# Side-chain swaps in a nanobody against a DsrE family protein

The target was a DsrE family protein from Sporomusaceae, possibly a single domain of it. The site comprised two helical stretches and a loop, with aliphatic side chains among charged ones.

Target sequence: MLKAVLHVDEPIKWQLTLANTENLIADVGLENVTLEIIANAAAVKIFGSTESEVASVIEKMKELSNHNVKIIACRNALRANAINEDTLPSYITVVPAGITRIIKKQSEGYSYVKP

Starting nanobody (VHH) sequence: QVQLQESGGGLVQAGGSLRLSCAASGGTSRVYPMAWFRQAPGKAREFAAGISWTGSFTDYEDSVKGRFTISRDNAKNTMYLQMNSLKPEDTAVYYCAAGRGVFVTSIRSESNVDYWGKGTQVTVSS

Here is the predicted structure of the unmutated complex.
């Protein structure tokens, strides 16, 4: 069982993060991996964007969440970017501080991956 | 080894309907994203419709949107393509495809297909 937390902190990194996630699942099988994707800093700006390219990323997030990949947004980052957490898709989990979740997951034996 | 078997092809008049089925069998418990590709005479095989491994998302080539509906029944390991309002240009061999991954977009490319069916002919006459 592989356990990983993928950290995205820049909007431009979302596509690479999702590609890495798909490659991992394809290589080892979803049943052999436990994954969290944690967005903080400027990466949360994707949730406030209306660009068509963002829609593809959001759809991929939803598909991942339907397969028990947790997608997590930092509340401090959302506030810093004026994004109301009540407008997020229901499958996004909000935590008070992304950095705390990242540290906690590593203490639980998750590998840290920054795409 | 996953095996894919298509059924439901045939000859139909323009404006008619057909339902294709693709039964998956083999020694795997994994559920794959799946797709229908089609190859018209003298043309490259092209993506027509795809569905994610749980069925949560679907994707369609523009020329079939609104007329074709892809679905799956994971309890039966079967994928379906309901084809309505058929046109002569829909005439092609239709192939069932399955691949690794999660996203419906990953099965849009032939390079990501791990398993192919033998194909079933659909002929639409005027």

All structures and binding outcomes here were predicted by computation, and none came from an assay. Numbering is sequential along each chain and follows no antibody scheme.

The starting nanobody used CDR2 and CDR3 to contact the target around Glu22 and Glu63. Each trial was compared with the parent sequence, the best design at that point, and its swaps were carried forward only if it did better.

## 1. Position 106

Lysine in place of Ser106 in CDR3 underperformed in silico. The serine had hydrogen-bonded to target Glu22, and the variant could not be placed reliably on the target. Although lysine complements glutamate in charge, it was probably too long for a contact made at serine's range.

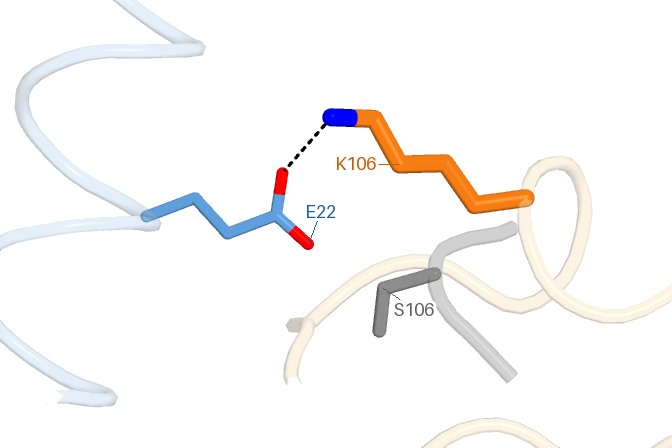
Lysine in place of Ser106 near target Glu22, with the old side chain gray, the new one orange and the target blue. Only one of the repeated predictions is pictured each time, with dashes for its possible hydrogen bonds; the text follows the consensus of the predictions, so the two can differ.

## 2. Positions 57 and 106

Leucine in place of Phe57 and glutamine in place of Ser106 were together computed to be unfavorable. In the parent sequence, Phe57 of CDR2 lay against target Lys62 and Glu63, while Ser106 bonded to target Glu22. The variant's binding geometry was uncertain. Losing the flat ring, lengthening the polar side chain, or both could have been responsible.

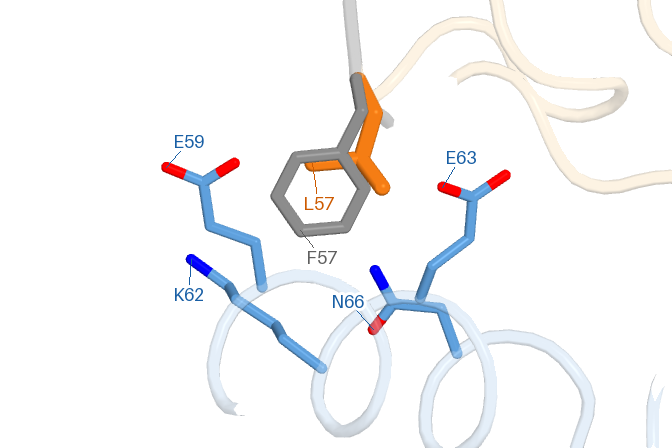
Leucine in place of Phe57, overlaid on the parent pose beside target Glu59, Lys62, Glu63 and Asn66.

## 3. Positions 30 and 54

With asparagine in place of Arg30 and valine in place of Thr54, the design underperformed in silico. Arg30 in CDR1 had only grazed target Ala26, Gly29 and Glu31, and Thr54 in CDR2 had rested against target His67. No dependable complex emerged. The swaps removed a positive charge near an acidic stretch of the target and a hydroxyl group, but their effects could not be separated.

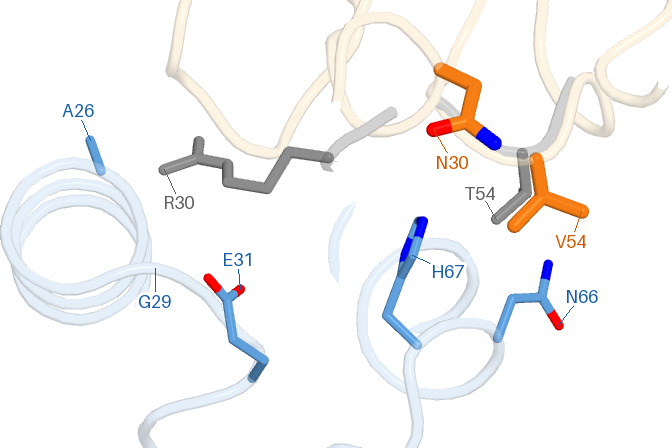
Asparagine in place of Arg30 and valine in place of Thr54, overlaid on the parent pose near target Ala26, Gly29, Glu31, Asn66 and His67.

## 4. Positions 105 and 109

Serine in place of Thr105, combined with arginine in place of Ser109, outperformed the parent sequence in silico. Both CDR3 swaps were kept. Residue 105 brushed target Lys60 before and after, and residue 109 had no persistent target contact in either form. Elsewhere, binder Trp53 lost its packing with target Leu30, as did binder Thr54 with target His67. The contacts did not explain the gain.

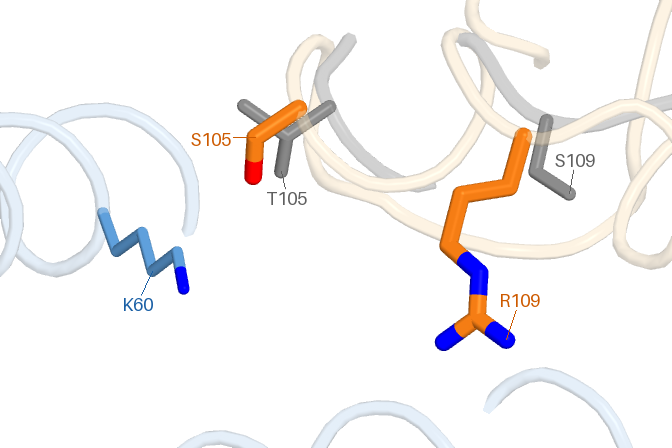
Serine in place of Thr105 and arginine in place of Ser109, with target Lys60.

## 5. Position 54

Lysine in place of Thr54 was computed to be favorable and joined the parent sequence. Whereas threonine had by now been lying against target Asn66, lysine hydrogen-bonded to that residue's backbone, as suits an amine on a flexible chain. Binder Arg30 also gained packing with target Val28, and binder Trp53 and Val102 with target Leu30. The benefit may have come from the new bond or from this broader fit.

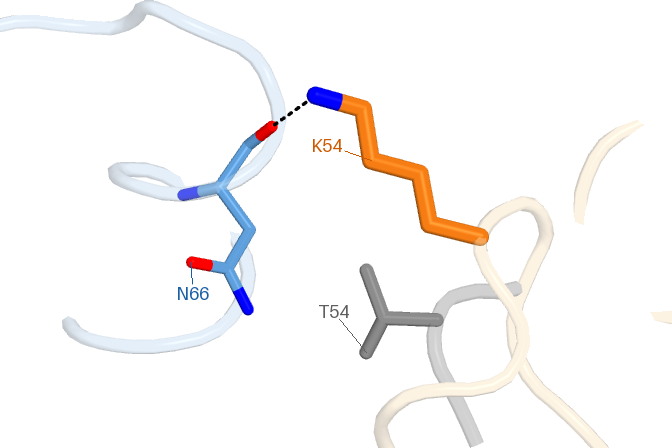
Lysine in place of Thr54 beside target Asn66.

## 6. Positions 57 and 104

A variant with serine in place of Phe57 and leucine in place of Val104 underperformed in silico. The ring had spanned target Glu59, Lys62, Glu63 and Asn66, whereas serine offered only a hydrogen bond to Glu59. Residue 104 in CDR3 kept its backbone bond to target Glu63. Binder Lys54 gained packing with target Asn66, while binder Trp53 lost it with target Leu30. The missing aromatic surface was a plausible cause, though it was not tested alone.

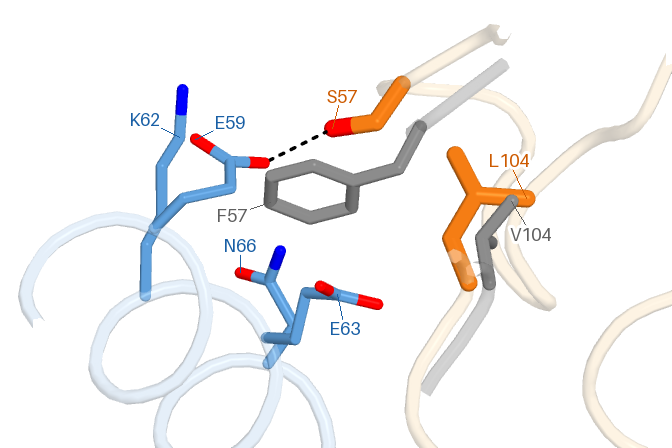
Serine in place of Phe57 and leucine in place of Val104, with target Glu59, Lys62, Glu63 and Asn66.

## 7. Position 52

Phenylalanine in place of Ser52 was computed to be strongly unfavorable. This CDR2 serine had made only glancing contact with target Glu63, and the variant had no well-defined placement. A lightly contacting residue need not have free space around it, and the bulky ring probably crowded the interface or its own loop.

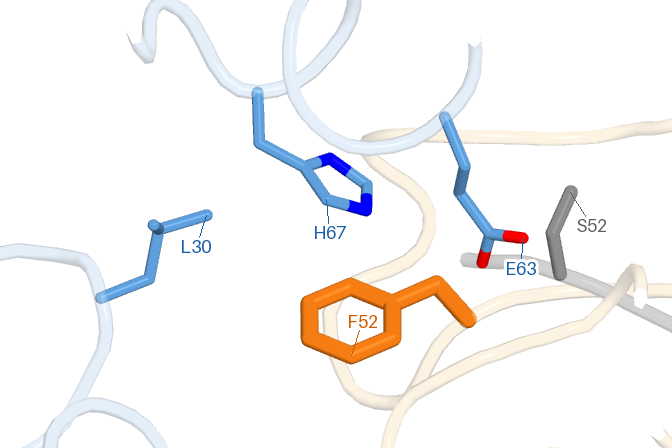
Phenylalanine in place of Ser52 near target Leu30, Glu63 and His67.

## 8. Position 104

Histidine in place of Val104 underperformed by a wide margin in silico. Valine had bonded to target Glu63 through its backbone, and with histidine the complex could not be modelled with confidence. Because leucine had preserved that bond in trial 6, an aliphatic side chain may support the local loop shape better than a polar ring.

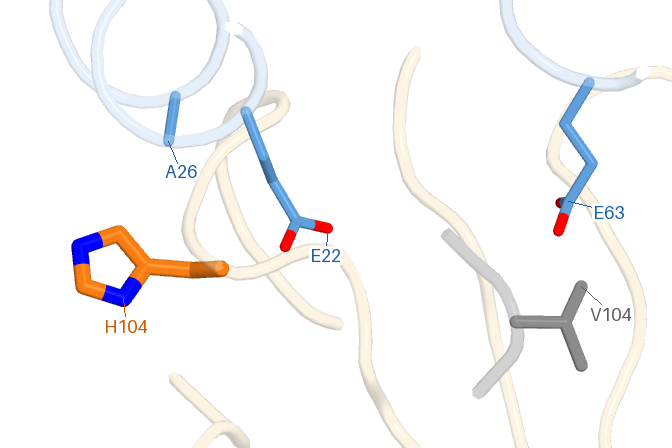
Histidine in place of Val104, overlaid on the parent pose with target Glu22, Ala26 and Glu63.

## 9. Positions 57 and 100

Pairing asparagine in place of Phe57 with phenylalanine in place of Arg100 was computed to be highly unfavorable. Phe57 had covered the target helix from Glu59 to Asn66, and Arg100 in CDR3 had leaned on target Ala26 and hydrogen-bonded to its backbone. The variant's orientation was unresolved. A phenyl ring cannot donate that bond and asparagine offers little nonpolar surface, so either swap may have hurt.

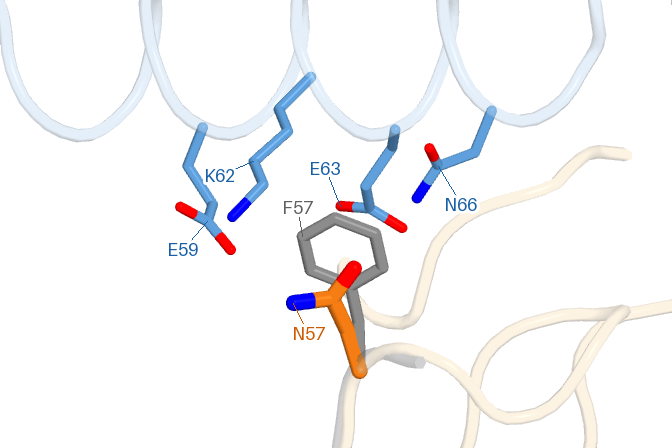
Asparagine in place of Phe57, overlaid on the parent pose with target Glu59, Lys62, Glu63 and Asn66.

## 10. Positions 32 and 57

Phenylalanine in place of Tyr32, together with leucine in place of Phe57, underperformed in silico. Tyr32 in CDR1 had nestled against target Ile25 and Leu30 and bonded to the Leu30 backbone, but phenylalanine held no lasting contact. Leu57 still reached target Glu59 and Glu63, though not Lys62 or Asn66.

Binder Arg30 also lost its bond to the target Asp27 backbone and its packing with Val28 and Gly29, while binder Lys54 gained packing with target Asn66. The tyrosine hydroxyl may have anchored CDR1, although the second swap prevented a firm attribution.

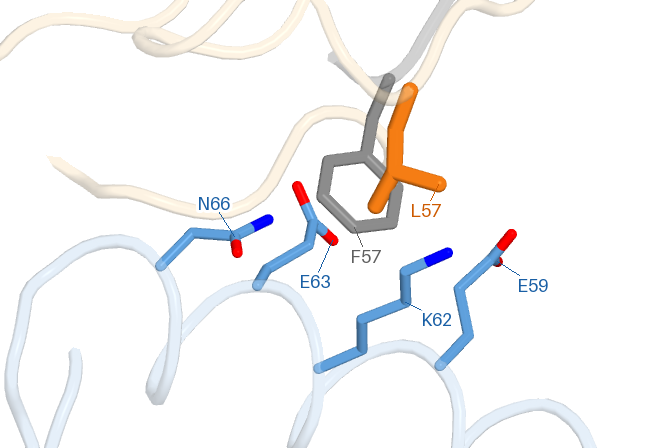
Leucine in place of Phe57 beside target Glu59, Lys62, Glu63 and Asn66.

## 11. Position 33

Glycine in place of Pro33 outperformed the parent sequence in silico and was retained. Neither residue at this CDR1 position engaged the target consistently. Binder Val102 gained packing with target Glu22, while binder Trp53 lost its packing with target Leu30 and His67, and binder Lys54 lost its bond to target Asn66. These shifts did not readily account for the gain, although a more flexible backbone may have let the loops settle differently.

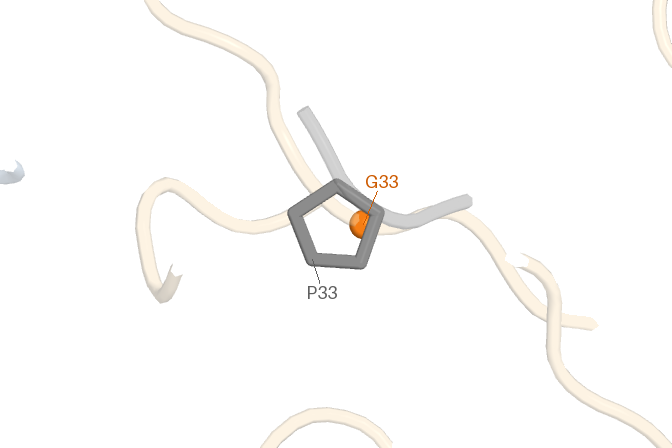
Glycine in place of Pro33, with no target residue near enough to be drawn.

## 12. Positions 104 and 106

Alanine in place of Val104 and proline in place of Ser106 were jointly computed to be very unfavorable. The Val104 backbone had bonded to target Glu63 and Ser106 to target Glu22, but no trustworthy arrangement was found for the variant. Proline lacks a hydrogen-bond donor and restricts the backbone, while alanine removes bulk, so either could have disturbed CDR3.

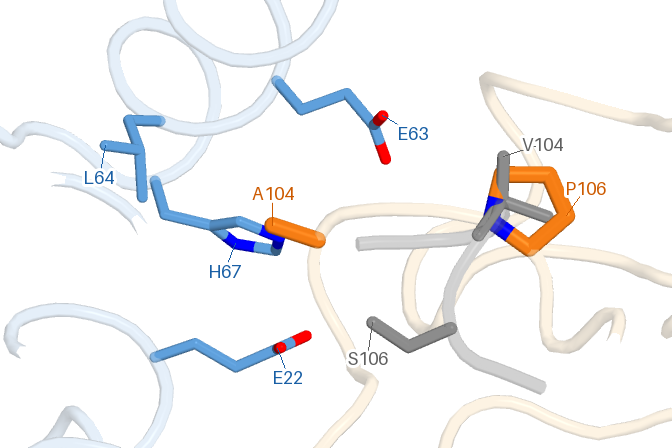
Alanine in place of Val104 and proline in place of Ser106, overlaid on the parent pose with target Glu22, Glu63, Leu64 and His67.

## 13. Positions 57 and 100

With arginine in place of Phe57 and lysine in place of Arg100, the design greatly underperformed in silico. Phe57 had rested on target Lys62 and Glu63, and Arg100 had contacted target Ala26 and bonded to its backbone. The new contacts could not be assigned reliably. Keeping a positive charge at position 100 was not enough in this pair, perhaps because its guanidinium group, the ring at 57, or both mattered.

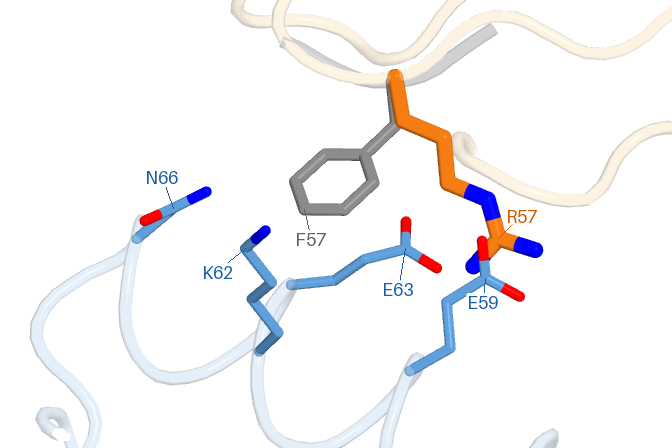
Arginine in place of Phe57, overlaid on the parent pose near target Glu59, Lys62, Glu63 and Asn66.

## 14. Position 104

Histidine in place of Val104, now in the parent sequence carrying Gly33, was computed to be strongly unfavorable. Valine's backbone bond to target Glu63 again gave way to an ill-defined complex. Any flexibility added to CDR1 apparently did not help CDR3 accommodate the ring.

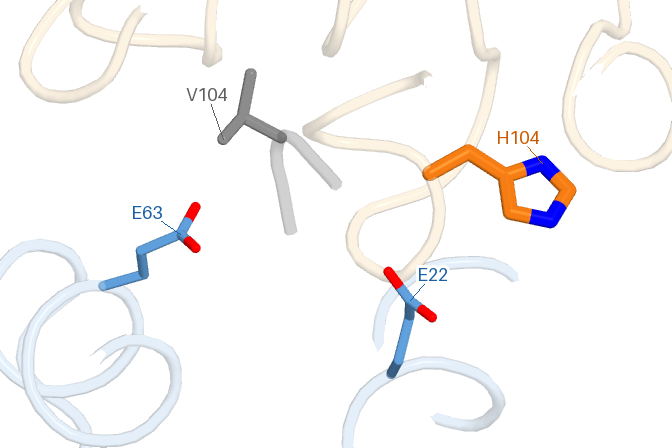
Histidine in place of Val104, overlaid on the parent pose with target Glu22 and Glu63.

## 15. Position 103

Serine in place of Phe103 underperformed severely in silico. This CDR3 ring had sat among target Leu18, Glu22, Lys60, Glu63 and Leu64, with its backbone bonded to Glu22. The variant found no convincing position on the target. A small polar side chain probably left the nonpolar space between the helices unfilled.

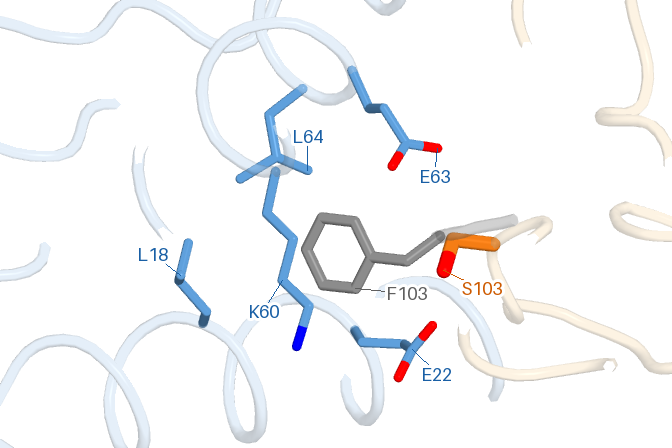
Serine in place of Phe103, overlaid on the parent pose among target Leu18, Glu22, Lys60, Glu63 and Leu64.

## 16. Position 103

Leucine in place of Phe103 was computed to be highly unfavorable. It kept the backbone bond to target Glu22 and the packing with Glu22, Lys60, Glu63 and Leu64, but did not reach target Leu18. Binder Val102 lost its packing with target Glu22, while binder Trp53 and Lys54 recovered the contacts lost in trial 11. Together with the serine result, this suggested that the pocket called for the ring's size and shape as well as its hydrophobicity.

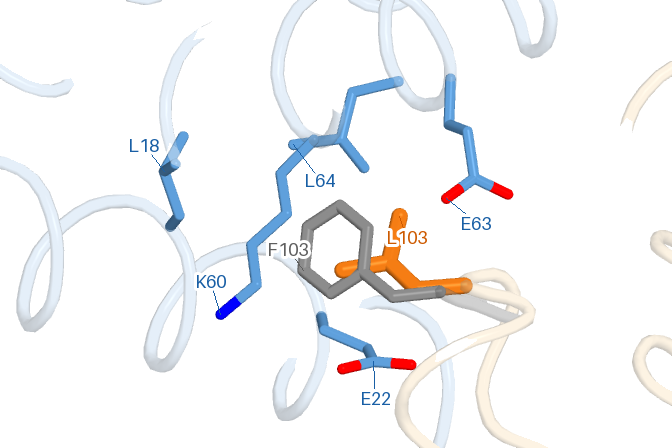
Leucine in place of Phe103 among target Leu18, Glu22, Lys60, Glu63 and Leu64.

## The resulting design and the target's preferences

The best design came from trial 11 and far outperformed the starting nanobody in silico, with a confidently predicted interface. It carried glycine in place of Pro33, lysine in place of Thr54, serine in place of Thr105 and arginine in place of Ser109.

Final sequence: QVQLQESGGGLVQAGGSLRLSCAASGGTSRVYGMAWFRQAPGKAREFAAGISWKGSFTDYEDSVKGRFTISRDNAKNTMYLQMNSLKPEDTAVYYCAAGRGVFVSSIRRESNVDYWGKGTQVTVSS

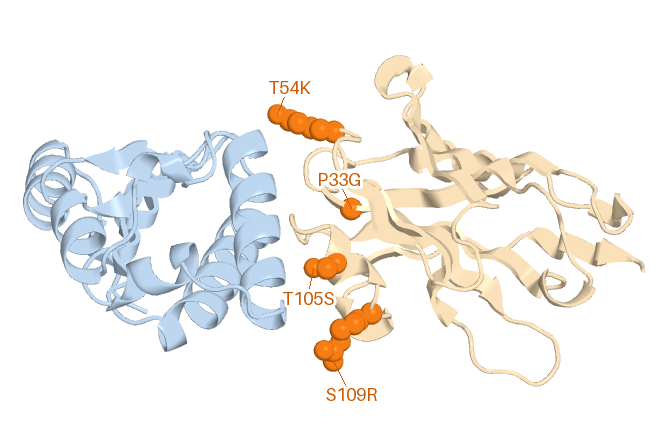
The final complex, with the target pale blue, the binder pale orange and the side chains that differ from the start as orange spheres.

None of the retained swaps supplied a principal contact in the final model. The predictions favored adjusting peripheral positions while preserving a CDR3 core: an aromatic Phe103 reaching target Leu18 and Leu64, Val102 against target Glu22, Ile25 and His67, an aliphatic Val104 with its backbone bonded to target Glu63, and a small Ser106 hydrogen-bonded to target Glu22.

Around that core, they favored hydrogen-bond donors at binder Arg30, Tyr32 and Arg100, facing the target backbone between Ala26 and Leu30, and an aromatic Phe57 across target Lys62 and Glu63. These preferences were less certain because they rested on paired swaps. The clearest changes to avoid, by prediction, were a smaller side chain at binder position 103, histidine at 104, a bulky ring at 52 and, less severely, lysine at 106.